# Mutating a minibinder against a chemotaxis protein from Alphaproteobacteria

Target sequence: MTLTPQTATNRIIRELCESETELDRTLARSASLLATIAQSRVDAGASFADGQVAIMRLVRSISSLTDARADLARTHGELRRIGEERADVILPHESTGSLEAIDSDLAAQAA

Starting binder sequence: MEPDFDAMSFDEADTYYLLEFAAAVKAGDWERARRFKDKLLRDVAAKAREEGTEDGRVFVRESEELQ

None of these binders has been made or tested, and every structure and binding effect is a computed prediction.

## Trial 1

Should Glu62Asp be avoided?

Result: Not necessarily; it is predicted to be neutral. Glu62, in the binder's third helix, forms a salt bridge with target Arg57, and the shorter aspartate preserves it. The starting design remains the template, the best so far, on which each mutation is made.

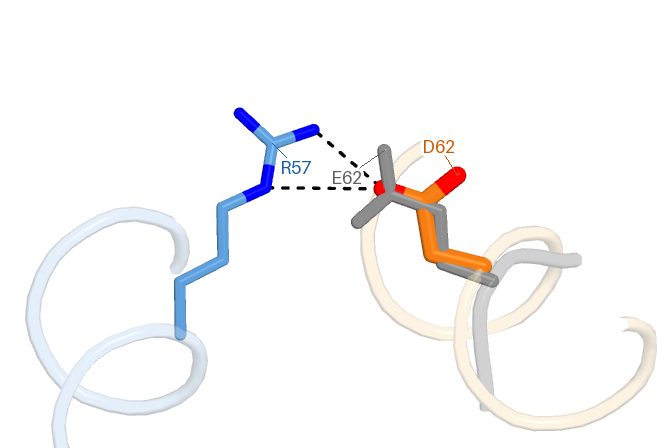
Glu62Asp beside target Arg57, with the old side chain gray, the new one orange and the target's residues blue. In every panel, a dashed line is a polar contact in that particular model; a bond that most other predictions lack is treated as absent in the text.

## Trial 2

Which direction does predicted binding move with Arg34Asp?

Result: Nowhere; it stays about flat. Neither side chain at this second-helix position has a lasting contact with the target, which probably explains why reversing the charge matters so little. Nearby, binder Lys37 trades packing against target Ser63 for a hydrogen bond to it. The template keeps Arg34.

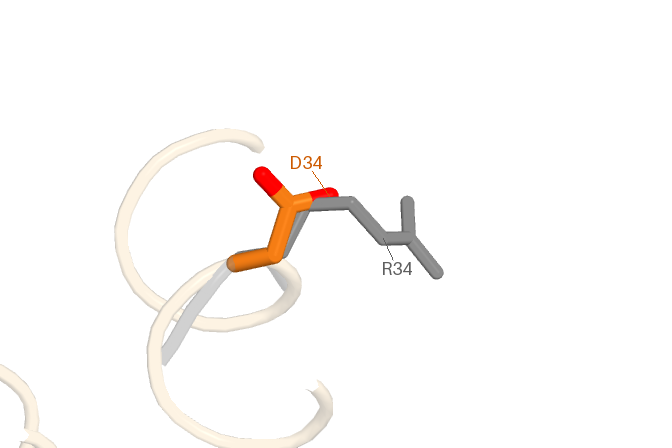
Arg34Asp, with no target residue near enough to draw.

## Trial 3

Is Ala22His an upgrade?

Result: No, it is predicted to be a large downgrade. Ala22, in the binder's first helix, rests against target Ala31. With histidine, no reliable bound arrangement emerges. The ring probably cannot fit where the helices approach so closely.

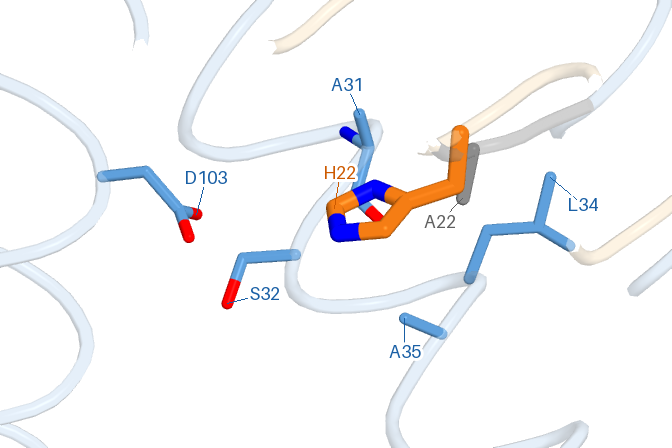
Ala22His with target Ala31, Ser32, Leu34, Ala35 and Asp103.

## Trial 4

Is Thr15Met expected to be affinity-enhancing or affinity-reducing?

Result: It is expected to be reducing. Both side chains meet target Val42 from the first helix. Binder Leu40 gains contact with target Met56, but binder Phe10, Asp11 and Lys47 stop packing against target Phe48. The longer methionine may unsettle this end of the interface.

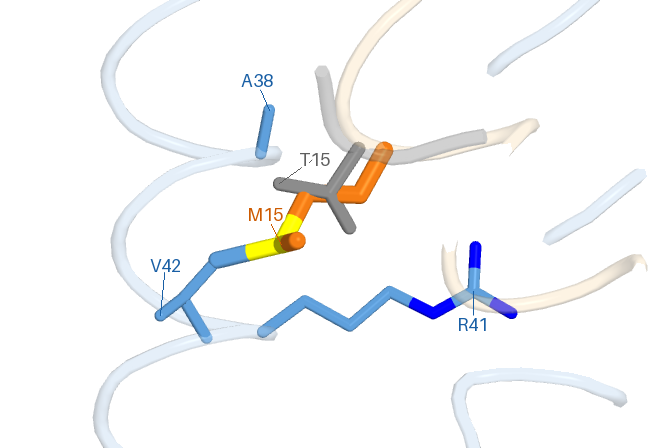
Thr15Met with target Ala38, Arg41 and Val42.

## Trial 5

Claim: the Lys26Arg variant is a better binder than the template. Agree or disagree?

Result: Disagree; it is predicted to be about equal. Lys26, late in the first helix, touches target Ala31, hydrogen-bonds to Ser32 and forms a salt bridge with Asp103, while its backbone bonds to target Ser98, Leu99 and Glu100. Arginine retains only the Ala31 contact and the Ser32 bond, so the rest appear dispensable. Lys26 stays.

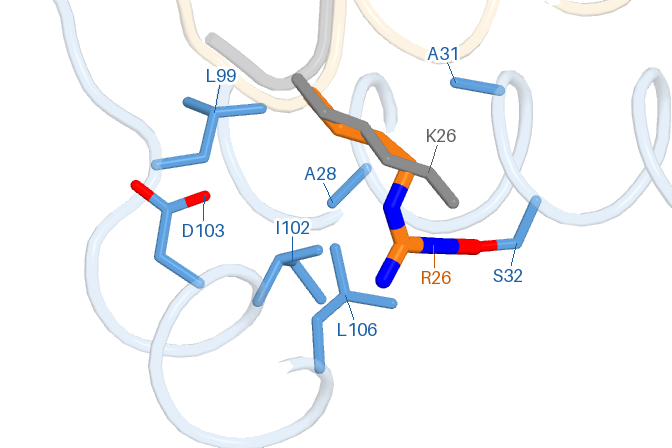
Lys26Arg with nearby target residues, including Ala31, Ser32, Leu99 and Asp103.

## Trial 6

Is the Ala22Gly variant predicted to bind the target more tightly than the template?

Result: No; modelled binding is weaker. Without alanine's methyl group, the position only grazes target Ala31, and binder Trp30 also loses target Leu99. Glycine probably leaves a gap and may loosen the helix. Alanine seems the right size between glycine and histidine.

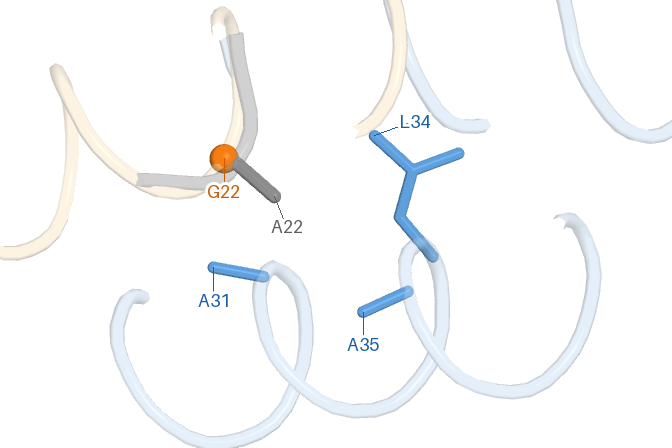
Ala22Gly with target Ala31, Leu34 and Ala35.

## Trial 7

Should Ser63Gln be avoided?

Result: Not necessarily; the prediction is neutral. Ser63, in the binder's third helix, hardly reaches target Arg60, whereas the longer glutamine hydrogen-bonds to it. The bond may simply replace one made with water, and the mutation is not kept.

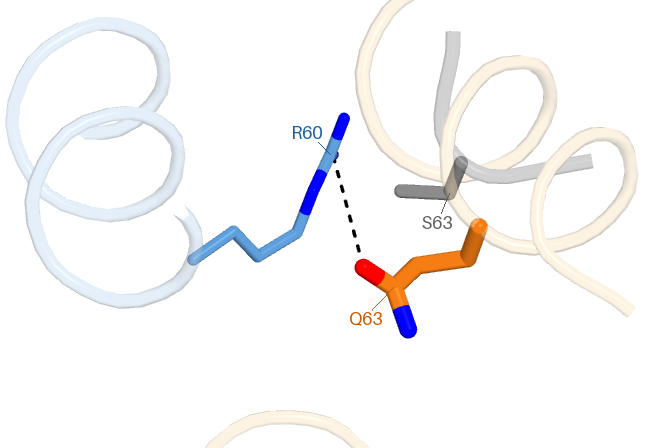
Ser63Gln beside target Arg60.

## Trial 8

Which direction does predicted binding move with Ser63Asp?

Result: Nowhere; it stays roughly level. Aspartate turns serine's faint contact with target Arg60 into a salt bridge. As with glutamine, the cost of shedding water may cancel the benefit, so the template keeps Ser63.

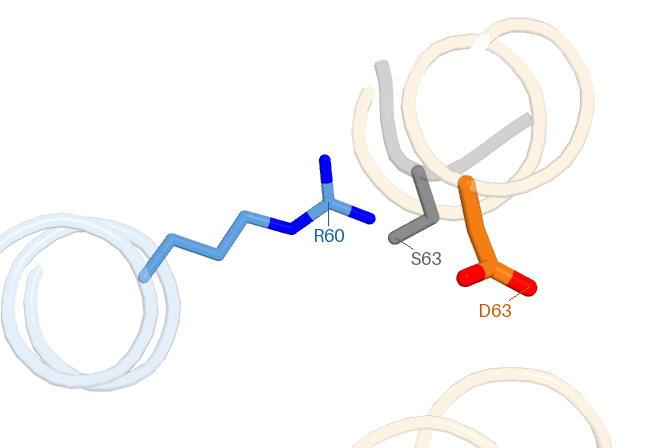
Ser63Asp beside target Arg60.

## Trial 9

Is Phe21Tyr an upgrade?

Result: Yes, it is a predicted upgrade. Phe21, in the first helix, lies against a hydrophobic patch of target Leu34, Val59 and Ile62. Tyrosine keeps Leu34 and Ile62 but gives up Val59. Binder Ala22 now reaches target Ala35, and binder Lys37 and Asp55 hydrogen-bond to target Ser63 and Ser47, respectively. Binder Leu41 loses target Met56, and binder Lys47 loses target Phe48.

The added hydroxyl has no steady hydrogen bond to the target, so the gain may come from a shift in how the binder sits. This variant becomes the template.

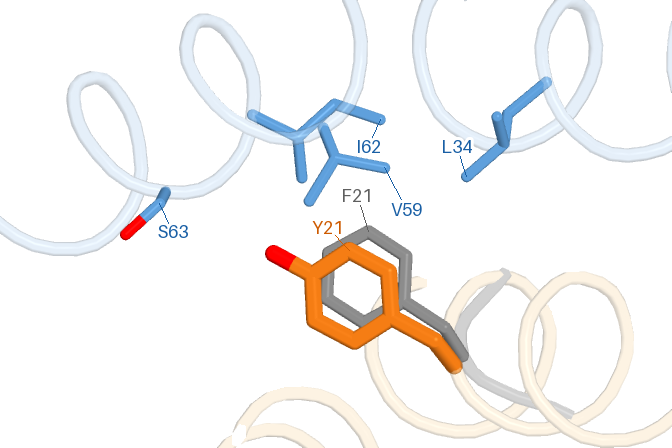
Phe21Tyr with target Leu34, Val59, Ile62 and Ser63.

## Trial 10

Is Thr15Asn expected to be affinity-enhancing or affinity-reducing?

Result: It is expected to be reducing. Asparagine still touches target Val42 and adds a hydrogen bond to target Arg41. Neighboring binder residues gain contacts too, but in the third helix Asp55 loses target Ser47 and Ala49, and Glu62 loses target Val53. As with methionine, contacts change elsewhere, suggesting that threonine's compact, branched shape seats the binder better.

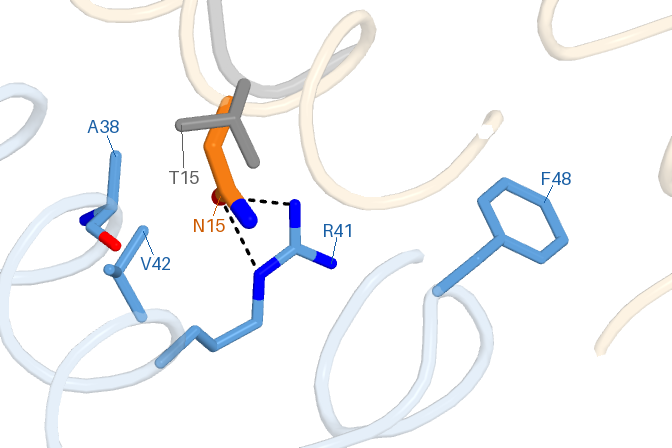
Thr15Asn with target Ala38, Arg41, Val42 and Phe48.

## Trial 11

Claim: the Phe59Ala variant is a better binder than the template. Agree or disagree?

Result: Disagree; it is predicted to bind worse. From the binder's third helix, the Phe59 ring covers target Gln52 and Met56, while alanine holds no contact. Binder Leu40 picks up Met56, apparently without replacing the lost hydrophobic burial. Binder Ala22 also loses target Ala35, and binder Asp55 loses target Ser47 and Ala49.

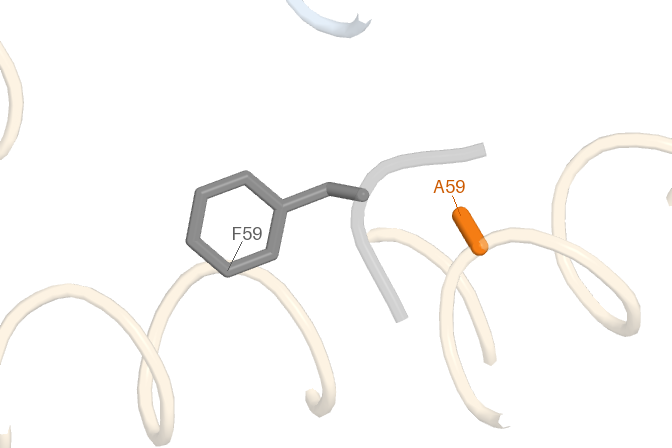
Phe59Ala, with the earlier binder overlaid on the new pose and no target residue near enough to draw.

## Trial 12

Is the Lys26His variant predicted to bind the target more tightly than the template?

Result: No; computed binding is weaker. Histidine keeps the hydrogen bonds to target Ser32, Ser98 and Leu99, and exchanges the one to Glu100 for one to Asp103. Its packing moves from target Ala31 to Ala28. Since arginine is tolerated, the site may prefer a long, flexible, positive side chain to a short, mostly uncharged ring.

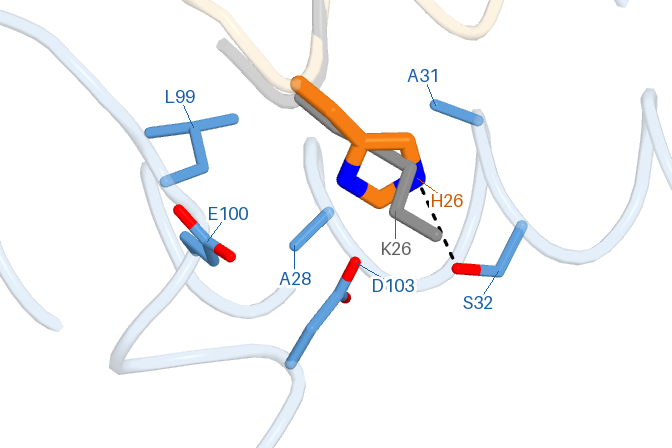
Lys26His with target Ala28, Ala31, Ser32, Leu99, Glu100 and Asp103.

## Trial 13

Should Leu19Phe be avoided?

Result: Yes, predicted binding drops. Leu19, in the first helix, sits against target Ala35, and phenylalanine spreads onto Ala38 and Gln39 as well. The bulkier ring may nudge the binder out of position. The Ala22 and Asp55 contacts lost in trial 11 vanish again, although a loss shared by such different mutations says little about the cause.

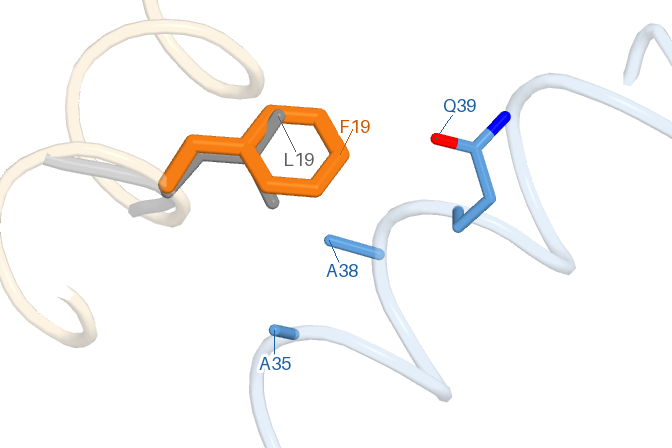
Leu19Phe with target Ala35, Ala38 and Gln39.

## Trial 14

Which direction does predicted binding move with Leu18Asp?

Result: Steeply downward. Leu18 projects from the first helix into a hydrophobic pocket of target Leu34, Ala38 and Ile55. With aspartate, the complex has no dependable predicted structure. The likely reason is that the mutation removes snug packing and puts a charge among nonpolar groups.

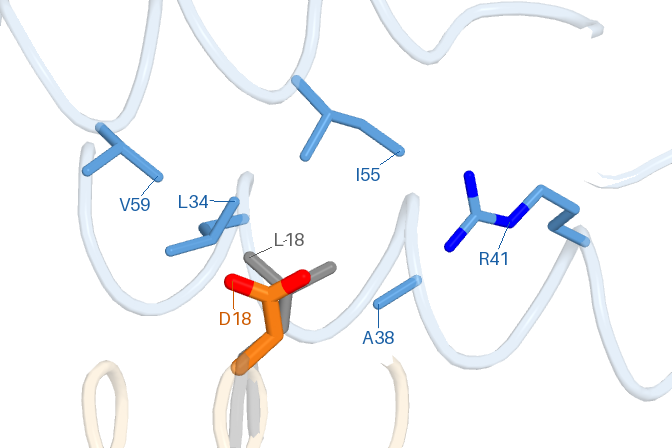
The Leu18Asp variant overlaid on the template's pose, with target Leu34, Ala38, Arg41, Ile55 and Val59.

## Trial 15

Is Leu18Phe an upgrade?

Result: No, it is a large predicted downgrade. Phenylalanine retains target Leu34 and Ile55 but leaves Ala38 for Met56 and Val59. Binder Glu65 gains a salt bridge with target Arg60, while binder Asp11 and Asp55 lose contacts around target Phe48. The pocket appears to need leucine's shape as well as its hydrophobicity.

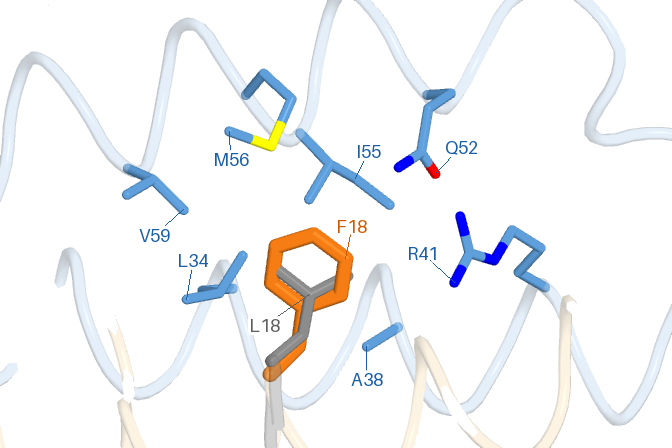
Leu18Phe with nearby target residues, including Leu34, Ala38, Ile55, Met56 and Val59.

## Trial 16

Is Leu66Thr expected to be affinity-enhancing or affinity-reducing?

Result: It is expected to be reducing. Near the end of the binder's third helix, Leu66 leans on target Met56 and Arg60, whereas threonine only brushes Arg60. The shorter, more polar side chain probably covers too little of this surface, even though binder Leu41 regains Met56.

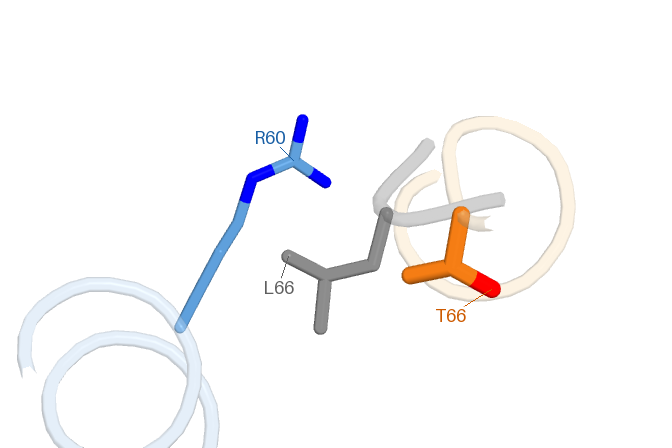
Leu66Thr beside target Arg60, with the earlier binder overlaid on the new pose.

## Trial 17

Claim: the Leu19Lys variant is a better binder than the template. Agree or disagree?

Result: Disagree; it is predicted to bind worse. Lysine gives up leucine's packing against target Ala35 for a hydrogen bond to target Gln39. Taken with phenylalanine, this suggests that a medium-sized nonpolar side chain over Ala35 is worth more than reaching farther along the target helix.

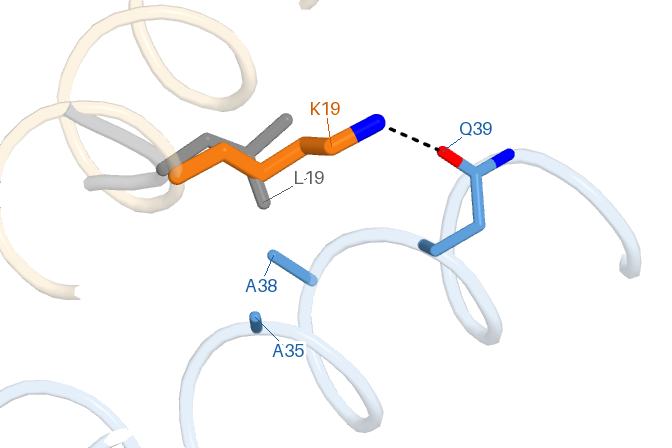
Leu19Lys with target Ala35, Ala38 and Gln39.

## Trial 18

Is the Lys26Phe variant predicted to bind the target more tightly than the template?

Result: No; modelled binding is far weaker. Phenylalanine touches target Ala28, Ala31, Ser32 and Leu99, but all the position's hydrogen bonds disappear. Arginine and histidine both keep the bond to Ser32 and fare less badly, so polar bonding probably matters more here than added packing.

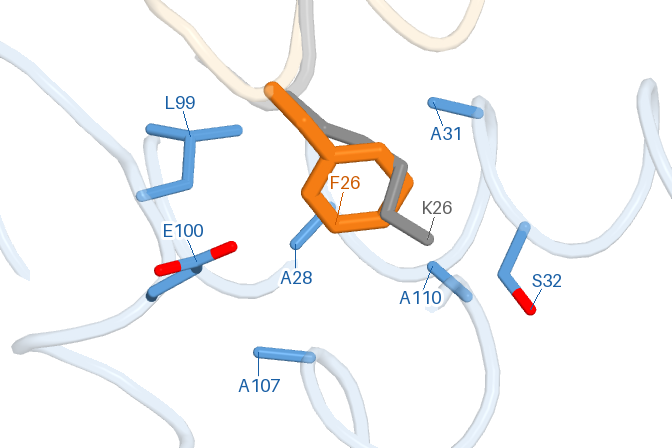
Lys26Phe with nearby target residues, including Ala28, Ala31, Ser32, Leu99 and Glu100.

## Trial 19

Should Asp14Ser be avoided?

Result: No, it boosts predicted binding. Asp14, in the first helix, forms a salt bridge with target Arg41, which serine scarcely touches. Binder Asp55 takes over that bridge and also hydrogen-bonds to target Gln52, while binder Lys26 gains packing against target Glu100. Binder Asp11 and Asp55 lose target Phe48 and Ala49, respectively. Removing Asp14 may free Arg41 for a better-placed partner that secures the third helix. This variant becomes the template.

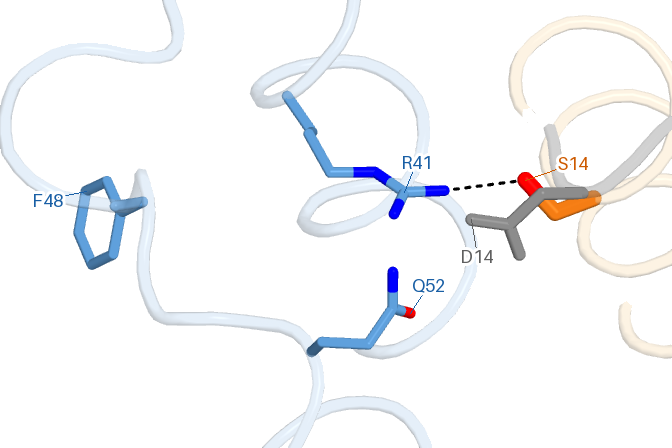
Asp14Ser with target Arg41, Phe48 and Gln52.

## What this target wants from a binder

The best design overall carries Phe21Tyr and Asp14Ser. It is predicted to bind far better than the starting design, with a confidently modelled interface.

Final binder sequence: MEPDFDAMSFDEASTYYLLEYAAAVKAGDWERARRFKDKLLRDVAAKAREEGTEDGRVFVRESEELQ

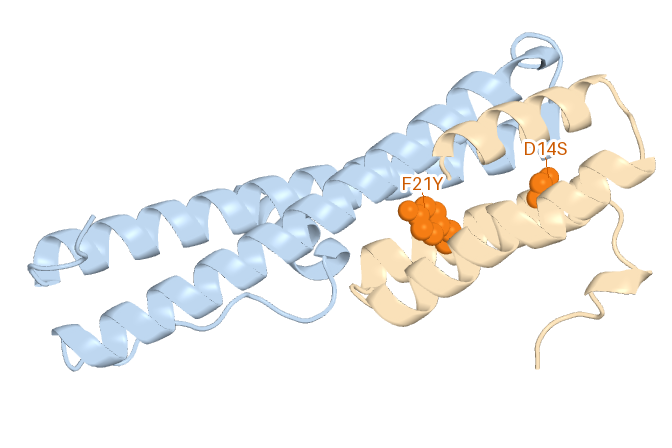
The final complex, with the target pale blue, the binder pale orange and the side chains that differ from the start as orange spheres.

The predictions favor a closely fitted first helix on the binder. Leu18 fills the pocket of target Leu34, Ala38 and Ile55, Tyr21 covers target Leu34 and Ile62, and small Ala22 meets target Ala31 and Ala35. Compact Thr15 suits target Val42, and Leu19 suits target Ala35. Binder position 26 does best with lysine or arginine, hydrogen-bonded to target Ser32. Binder Val25 and Trp30 extend the packing to target Leu27 and its surroundings, though neither is varied here.

In the third helix, the predictions favor large hydrophobic side chains: Phe59 over target Gln52 and Met56, and Leu66 beside target Val59 and Arg60. They prefer serine to aspartate at binder position 14, with Asp55 pairing with target Arg41. Either acidic residue serves at binder position 62, and the changes tried at 34 and 63 make little difference.

Above all, the predictions disfavor a negative charge or an aromatic ring at binder position 18, histidine at 22 and phenylalanine at 26. They also disfavor trimming the side chains at 22, 59 and 66. An extra hydrogen bond or salt bridge does not by itself bring a predicted gain, particularly when it costs close packing.